Client: My target is chorismate mutase: MSVRAVRGAIQLERDDADEIQQATAELMSTIMERNGFTKDDFISAWFTSTPDLHADFPAHGARLMGFTDVPLMCSVEIDVTGAMPRVVRVMAHVESDKPRGEVQHVYLRGAEALRRDIAQ

My starting nanobody is: EVQLVESGGGVVQPGGSLRLSCAASGFPISGFALYWYRQAAGIERELIASIARTGSTLYVDSVKGRFTISRDNSENTMYLQMNSLRAEDTGLYYCAAVRSTRRRRRFQIYWGQGTLVTVSS

In silico complex, binder last:
């Protein structure tokens, strides 16, 4: 049994609790669908929000997906001048035998521009 | 008491359509974000569509372009229009409601009982 890391990001339109929850749920669902992962495969998930997102925790969106037994952490993203605004990111570790190069990292809704920071 | 009741499930051929309803009682849905989940046999319940209090919608990839979520706050009801149905859409469909609040209110999901959708020839 192997451990793999998967990254993802999604850009939101607003600092809104419903949108933070729904966008994070969409991000997690897409990661699972594109990789064939189930919730039971996840070891942990770490979320960051850019400083302009503070209406709710992204982890609540993961709870909507049923991540109730997976350790979750939320923190603020480093506030770099000129960085893309309104972004939720995730770094997750999963149990999977999928080759590292075949893991599908997921960038949604404007966050496609962030794909370049992972050797793609 | 918060109650959600789904209806509109049934048997349909591949390529067919169904419209599901989720009627709420005991609370006004206007204060809630609303969600549809699907549960296939032997699989955990999965989120498939959501609609915010503002009316903004989100869909998972597997249903985009085929399913449409909507809400009618005046009728206290949410809907899921399902078109171009496939065998893999078979399962129990649940609605859920989530109140987002500025206070330290406990995060809680209110669930319906489910309505069965079967897609088979």
């Amino acid at each position: 049994m192997s451990v793999r890391a998967v990254r993802g990001a999604i850009q939101l339109e607003r600092d809104d609790a419903d949108e933070i929850q729904q966008a994070t749920a969409e991000l997690m669902s897409t990661i699972m669908e594109r990789n064939g992962f189930t919730k039971d495969d996840f070891i942990s998930a770490w979320f960051t929000s850019t400083p302009d997102l503070h209406a709710d925790f992204p982890a609540h969106g993961a709870r909507l997906m049923g991540f109730t037994d997976v350790p979750l952490m939320c923190s603020v993203e480093i506030d770099v001048t000129g960085a893309m605004p309104r972004v939720v990111r995730v770094m997750a570790h999963v149990e999977s035998d999928k080759p590292r190069g075949e893991v599908q990292h997921v960038y949604l809704r404007g966050a496609e521009a962030l794909r370049r920071d992972i050797a793609q | 008491e918060v109650q959600l009741v789904e209806s509109g499930g049934g048997v349909v051929q591949p390529g067919g359509s169904l419209r599901l309803s989720c009627a709420a009682s005991g609370f006004p849905i206007s204060g809630f974000a609303l969600y549809w989940y699907r549960q296939a046999a032997g699989i955990e319940r999965e989120l498939i569509a959501s609609i915010a209090r503002t009316g903004s919608t989100l869909y998972v990839d597997s249903v985009k372009g085929r399913f449409t979520i909507s809400r009618d706050n005046s009728e206290n009801t949410m809907y899921l229009q399902m078109n171009s149905l496939r065998a893999e859409d078979t399962g129990l469909y649940y609605c859920a409601a989530v109140r987002s609040t500025r206070r330290r209110r406990r995060f809680q999901i209110y669930w319906g009982q489910g309505t069965l959708v079967t897609v088979s020839s």

How does it sit?

Consultant: All structures and binding effects here are computed, not measured. Numbering runs sequentially along each chain. The binder's CDR2 lies against target Asp18, Gln22 and Glu26, while CDR1, CDR3 and framework Tyr37 gather around target Leu64.

Client: In CDR1, binder Tyr35 rests on target Gln22 and Leu64. After Tyr35Lys, does binding go down?

Consultant: Yes, predicted binding drops sharply, and no reliable pose emerges. Lysine probably cannot replace the ring's broad packing surface.

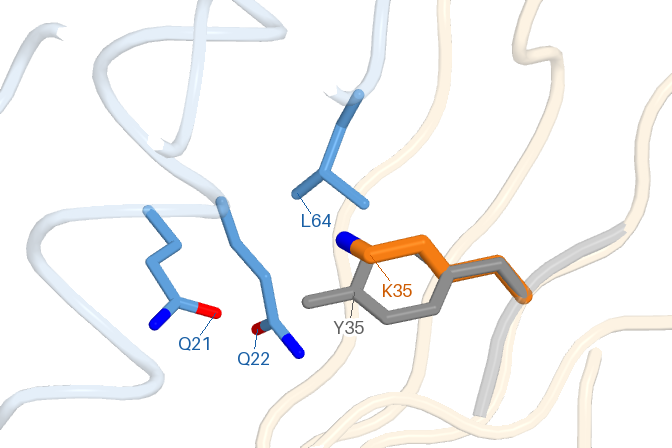
Tyr35Lys overlaid on the earlier pose, with the old side chain gray, the new one orange, and target Gln21, Gln22 and Leu64 blue. In every panel, a dashed line is a polar contact in that particular model; only those that persist from model to model count as bonds in the text.

Client: In CDR2, Ser56 grazes target Arg14 and Gln22. Does Ser56Thr impair binding?

Consultant: No, predicted binding is left intact. Threonine makes the same faint contacts, so its methyl seems to add little. Serine stays.

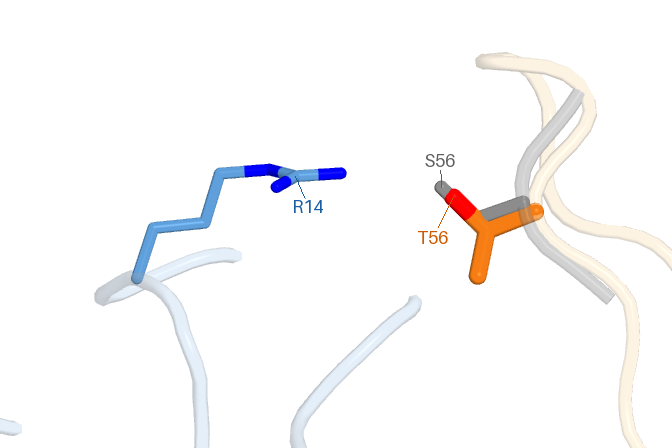
Ser56Thr beside target Arg14.

Client: Ser50 in CDR2 sits against target Gln22. What is the net effect of Ser50His?

Consultant: A large predicted loss. The candidate has no dependable pose, perhaps because a ring needs more room than this site offers.

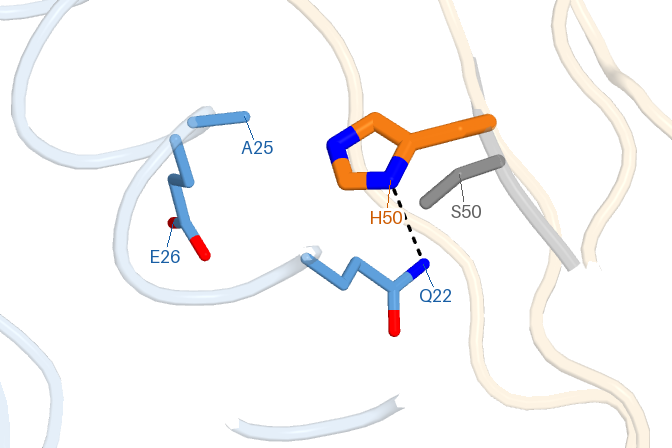
Ser50His with target Gln22, Ala25 and Glu26.

Client: CDR2's Leu58 touches target Gln22 and Glu26, and CDR3's Ser100 hydrogen-bonds to target Asp18. After Leu58Phe with Ser100Thr, does binding fall?

Consultant: No, it is predicted to rise, and this becomes the working design. Phe58 lies on target Glu26, while Thr100 bonds to target Gln21 and touches Asp56. Binder Tyr35 trades packing on target Gln22 for a hydrogen bond to Gln21, and binder Ser50 and Ser56 gain bonds to Gln22. That network may explain the gain, but neither swap can be credited alone.

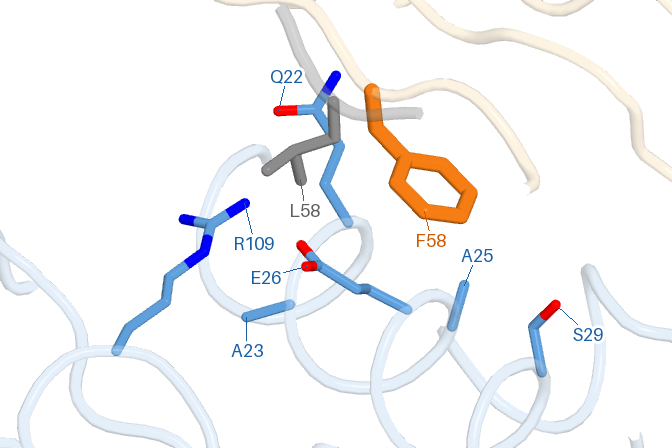
Leu58Phe with target Gln22, Ala25, Glu26 and Ser29.

Client: Arg53 in CDR2 holds target Asp18 by a salt bridge and a backbone hydrogen bond. Does Arg53His weaken binding?

Consultant: Yes, modelled binding weakens. Histidine still hydrogen-bonds to Asp18, but the salt bridge goes. A mostly neutral ring probably suits this acidic patch less well.

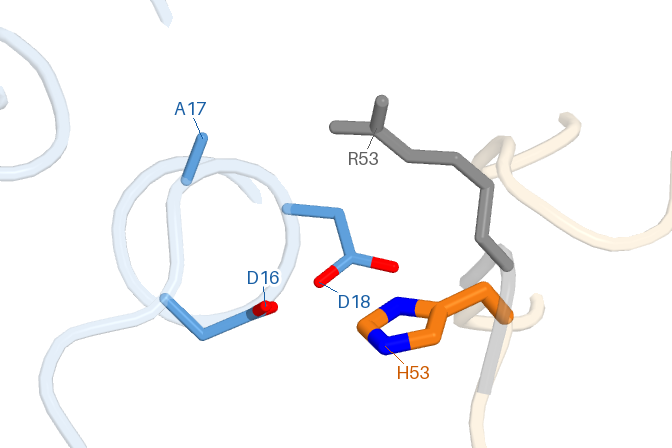
Arg53His with target Asp16, Ala17 and Asp18.

Client: Binder Tyr35 now contacts target Gln21 and Leu64, and binder Phe58 meets target Glu26. What do Tyr35Gln and Phe58Arg do overall?

Consultant: They bring a large computed loss, with no trustworthy pose. Removing two aromatic rings probably costs packing, though their shares cannot be separated.

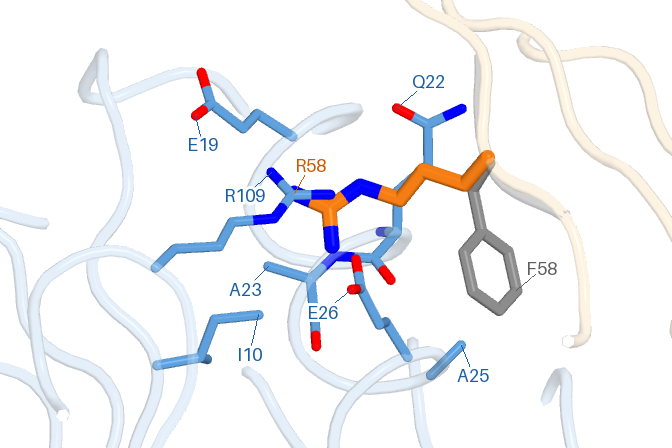
Phe58Arg overlaid on the earlier pose, near target Gln22, Glu26 and Arg109.

Client: Binder Thr100 bonds to target Gln21 and touches Asp56. After Thr100Lys, does binding go down?

Consultant: Yes, predicted binding falls. Lysine reaches the backbone of target Ala55 and still touches Asp56, but both this position and binder Tyr35 lose their bonds to target Gln21, which may outweigh the new contacts.

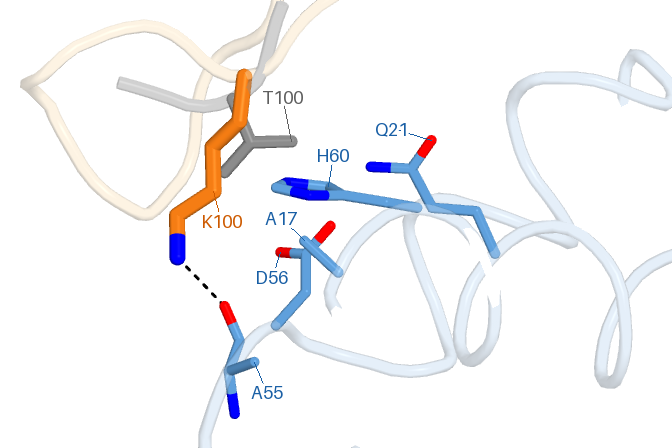
Thr100Lys with target Gln21, Ala55 and Asp56.

Client: Ala33 in CDR1 only brushes target Asp18. Does Ala33Val impair binding?

Consultant: Yes, severely, in the prediction. Valine presses on target Asp18 and Gln22, while binder Tyr35, Thr100 and Ile109 each lose a contact. The branched side chain may push its neighbours out of place.

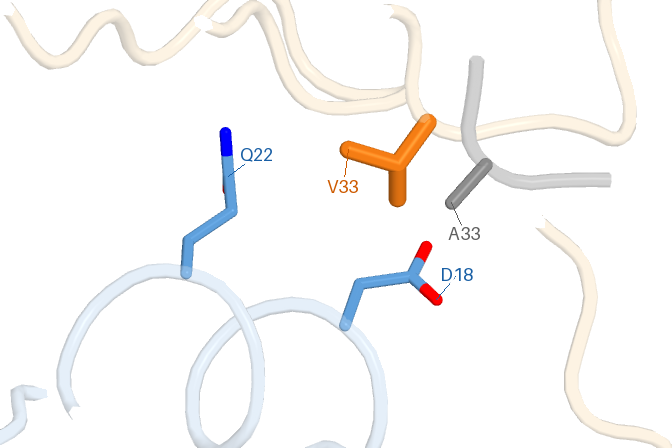
Ala33Val with target Asp18 and Gln22.

Client: Binder Ser50 now hydrogen-bonds to target Gln22. What is the net effect of Ser50Arg?

Consultant: A large predicted loss, without a credible pose. As with histidine, the likely trouble is bulk in a tight space.

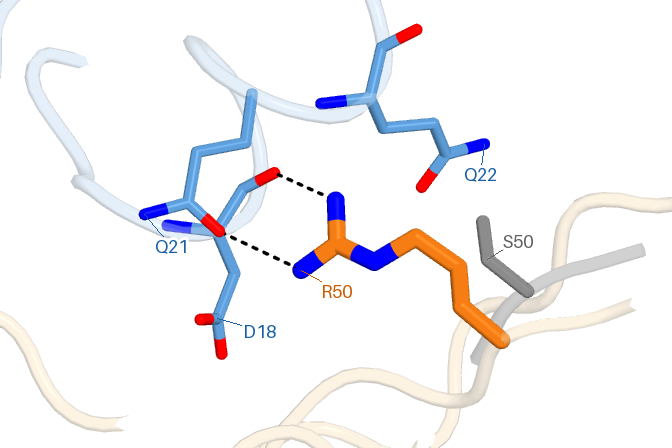
Ser50Arg with target Asp18, Gln21 and Gln22.

Client: Ala52 in CDR2 rests on target Asp18. After Ala52Thr, does binding drop?

Consultant: No, computed binding goes up instead, and the working design takes the swap. Threonine touches both Asp18 and Gln22 on the target, and binder Arg53 gains a salt bridge to target Asp16. A little extra volume seems to fill a gap and settle the loop.

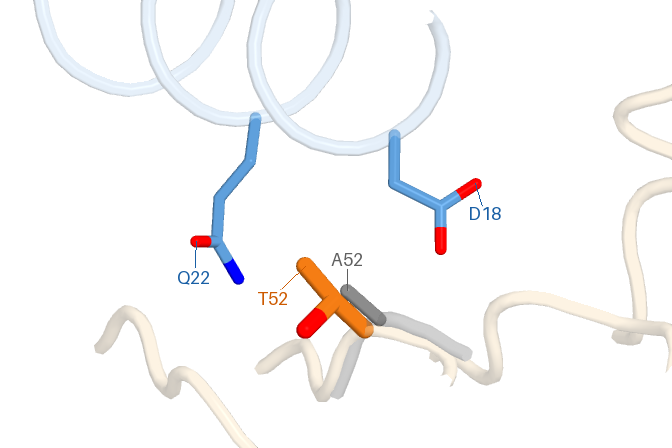
Ala52Thr with target Asp18 and Gln22.

Client: Binder Arg53 now pairs with target Asp16 and Asp18. Does Arg53Pro impair binding?

Consultant: Yes, predicted binding is impaired. Proline still touches Asp18, but has neither a charge for the salt bridges nor a backbone NH to donate, which probably explains the loss.

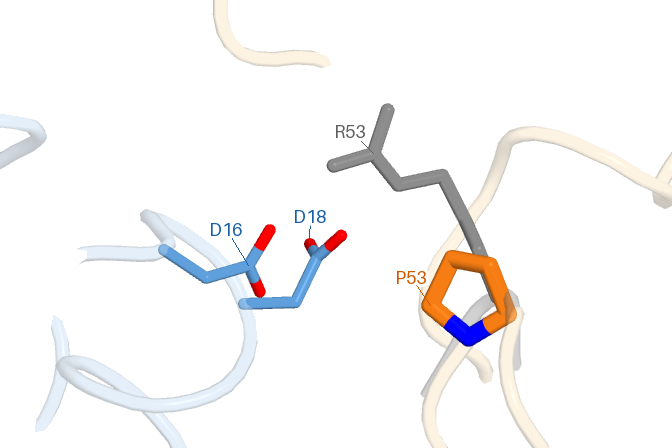
Arg53Pro with target Asp16 and Asp18.

Client: Phe107 in CDR3 lies across target His60, Arg63 and Leu64. What is the net effect of Phe107Leu?

Consultant: A predicted gain, so it is carried forward. Leucine keeps His60 and Leu64 and gives up Arg63. Binder Val98 now reaches target Leu64, binder Thr100 regains target Asp56, and binder Arg105 bonds to the backbone of target Ala55. The smaller hydrophobic group may let CDR3 sit closer.

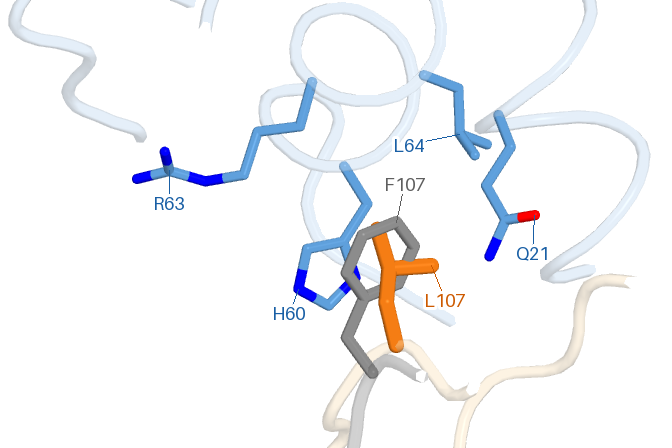
Phe107Leu with target His60, Arg63 and Leu64.

Client: Binder Ser56 bonds to target Gln22 through its backbone, and neighbouring Thr57 just skims that residue. After Ser56Gly with Thr57Ala, does binding go down?

Consultant: No, it is expected to stay level. The backbone bond and the glancing contact both survive, suggesting these side chains matter little. The working design is unchanged.

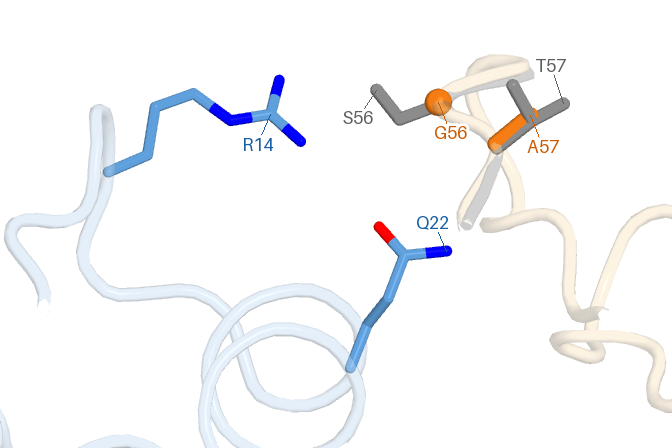
Ser56Gly and Thr57Ala with target Arg14 and Gln22.

Client: Arg104 in CDR3 has no lasting contact with the target. Does Arg104Ile hurt binding?

Consultant: No, modelled binding is about the same. Isoleucine does not engage the target either, which is probably why. Arginine stays.

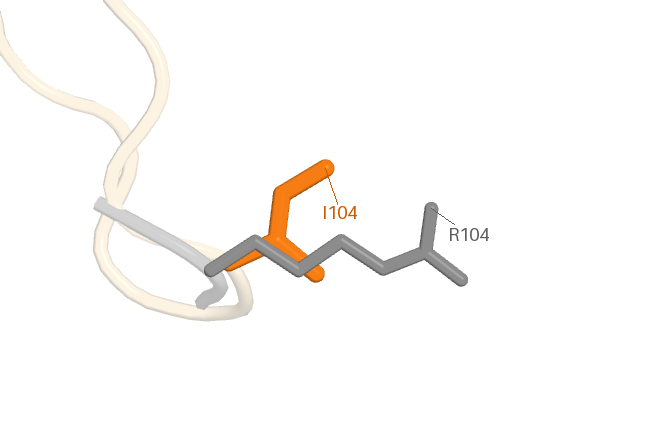
Arg104Ile, with no target residue near enough to draw.

Client: Arg105 in CDR3 hydrogen-bonds to target Ala55 and His60 and leans on Phe57. What is the net effect of Arg105Lys?

Consultant: Essentially none is predicted, and the swap is not kept. Lysine only grazes those residues, so the contacts do not explain this tolerance.

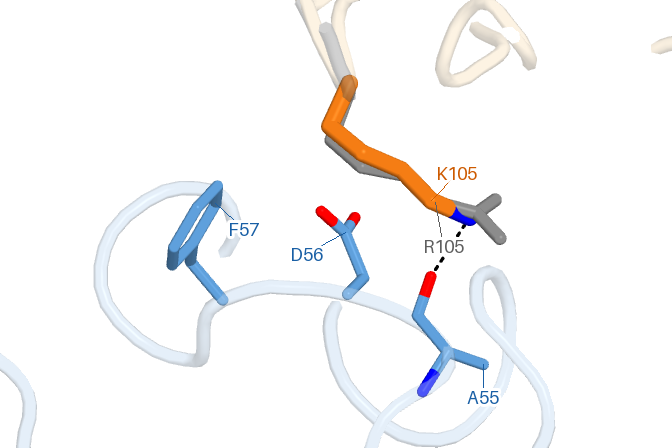
Arg105Lys with target Ala55, Asp56 and Phe57.

Client: Binder Phe58 now covers target Gln22 and Glu26. After Phe58Lys, does binding fall?

Consultant: Yes, predicted binding falls steeply. Lysine touches both and target Ala23, but also approaches target Arg109, while binder Ser50 and Ser56 lose their backbone bonds to target Gln22. Repulsion between the positive charges may unsettle CDR2.

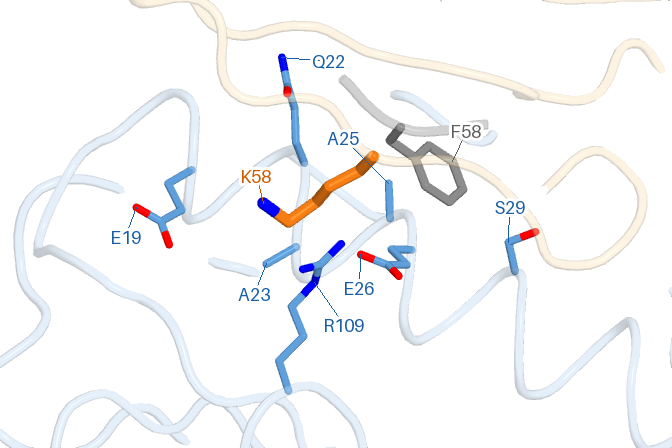
Phe58Lys with target Gln22, Ala23, Glu26 and Arg109.

Client: Binder Ser50 bonds to target Gln22, and binder Thr52 touches target Asp18 and Gln22. Does Ser50Asn with Thr52Tyr impair binding?

Consultant: Yes, this candidate is predicted to bind less well. Tyr52 keeps both contacts, but Asn50 disengages, and binder Ser56 loses its bond to Gln22. Added bulk from either swap may disrupt the hydrogen bonding.

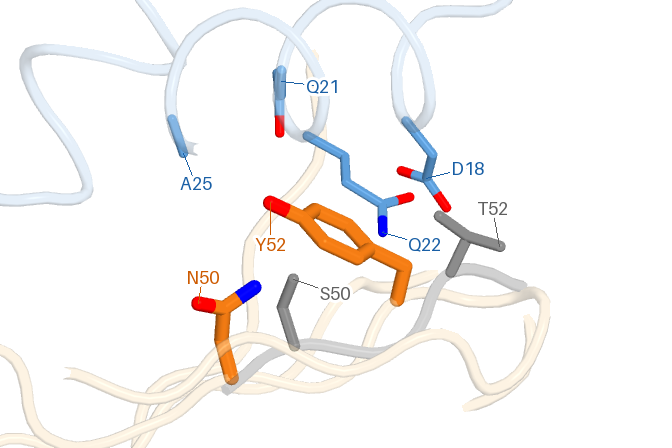
Thr52Tyr and Ser50Asn with target Asp18, Gln21, Gln22 and Ala25.

Client: Binder Thr52 sits on target Asp18 and Gln22, and binder Leu107 on target His60 and Leu64. What is the net effect of Thr52Asp with Leu107Tyr?

Consultant: A large predicted loss, with no convincing pose. Aspartate may repel target Asp18, and tyrosine may crowd CDR3, but either could be responsible.

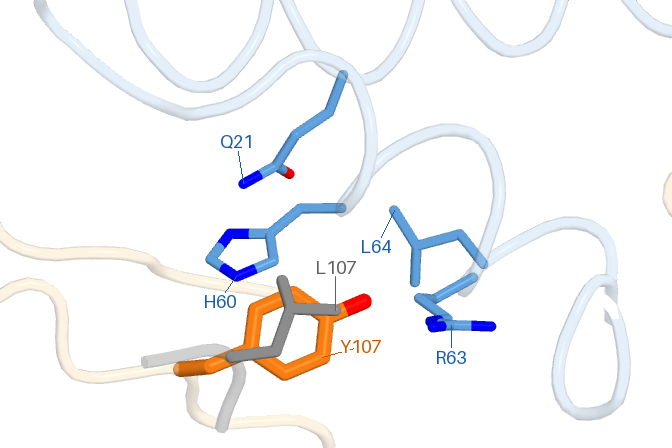
Leu107Tyr with target Gln21, His60, Arg63 and Leu64.

Client: Which design comes out best?

Consultant: The one carrying Ala52Thr, Leu58Phe, Ser100Thr and Phe107Leu. It is predicted to bind far better than the start, with a confidently modelled interface.

Its sequence is: EVQLVESGGGVVQPGGSLRLSCAASGFPISGFALYWYRQAAGIERELIASITRTGSTFYVDSVKGRFTISRDNSENTMYLQMNSLRAEDTGLYYCAAVRTTRRRRRLQIYWGQGTLVTVSS

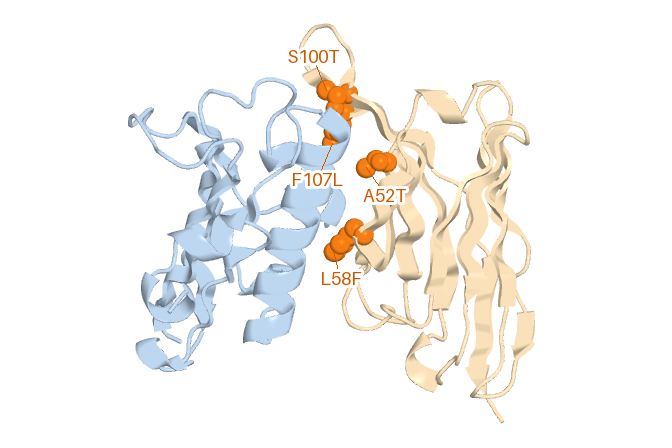
The whole final complex, with the target pale blue, the binder pale orange, and side chains that differ from the start as orange spheres.

Client: So what does this target want from a binder?

Consultant: The predictions favor a close-fitting CDR2. That means a positive Arg53 facing target Asp16 and Asp18, a small hydrogen-bonding Ser50 at target Gln22, and a modestly sized Thr52 touching both Asp18 and Gln22. They also favor binder Phe58 over target Glu26 and binder Thr100 at target Gln21 and Asp56, though these two improve on the start only as a tested pair.

Around target Leu64, they favor hydrophobic packing from binder Tyr35, Val98 and Leu107, with leucine preferred to phenylalanine. In the framework, Tyr37 bonds to that residue's backbone, Leu47 covers target Met65, and Glu44 pairs with target Lys39, although no swap tests them.

Binder positions 56, 57, 104 and 105 tolerate the swaps tried, without predicted gain. The predictions argue against extra bulk at 33 or 50, lysine at 35, 58 or 100, and losing the positive charge at 53.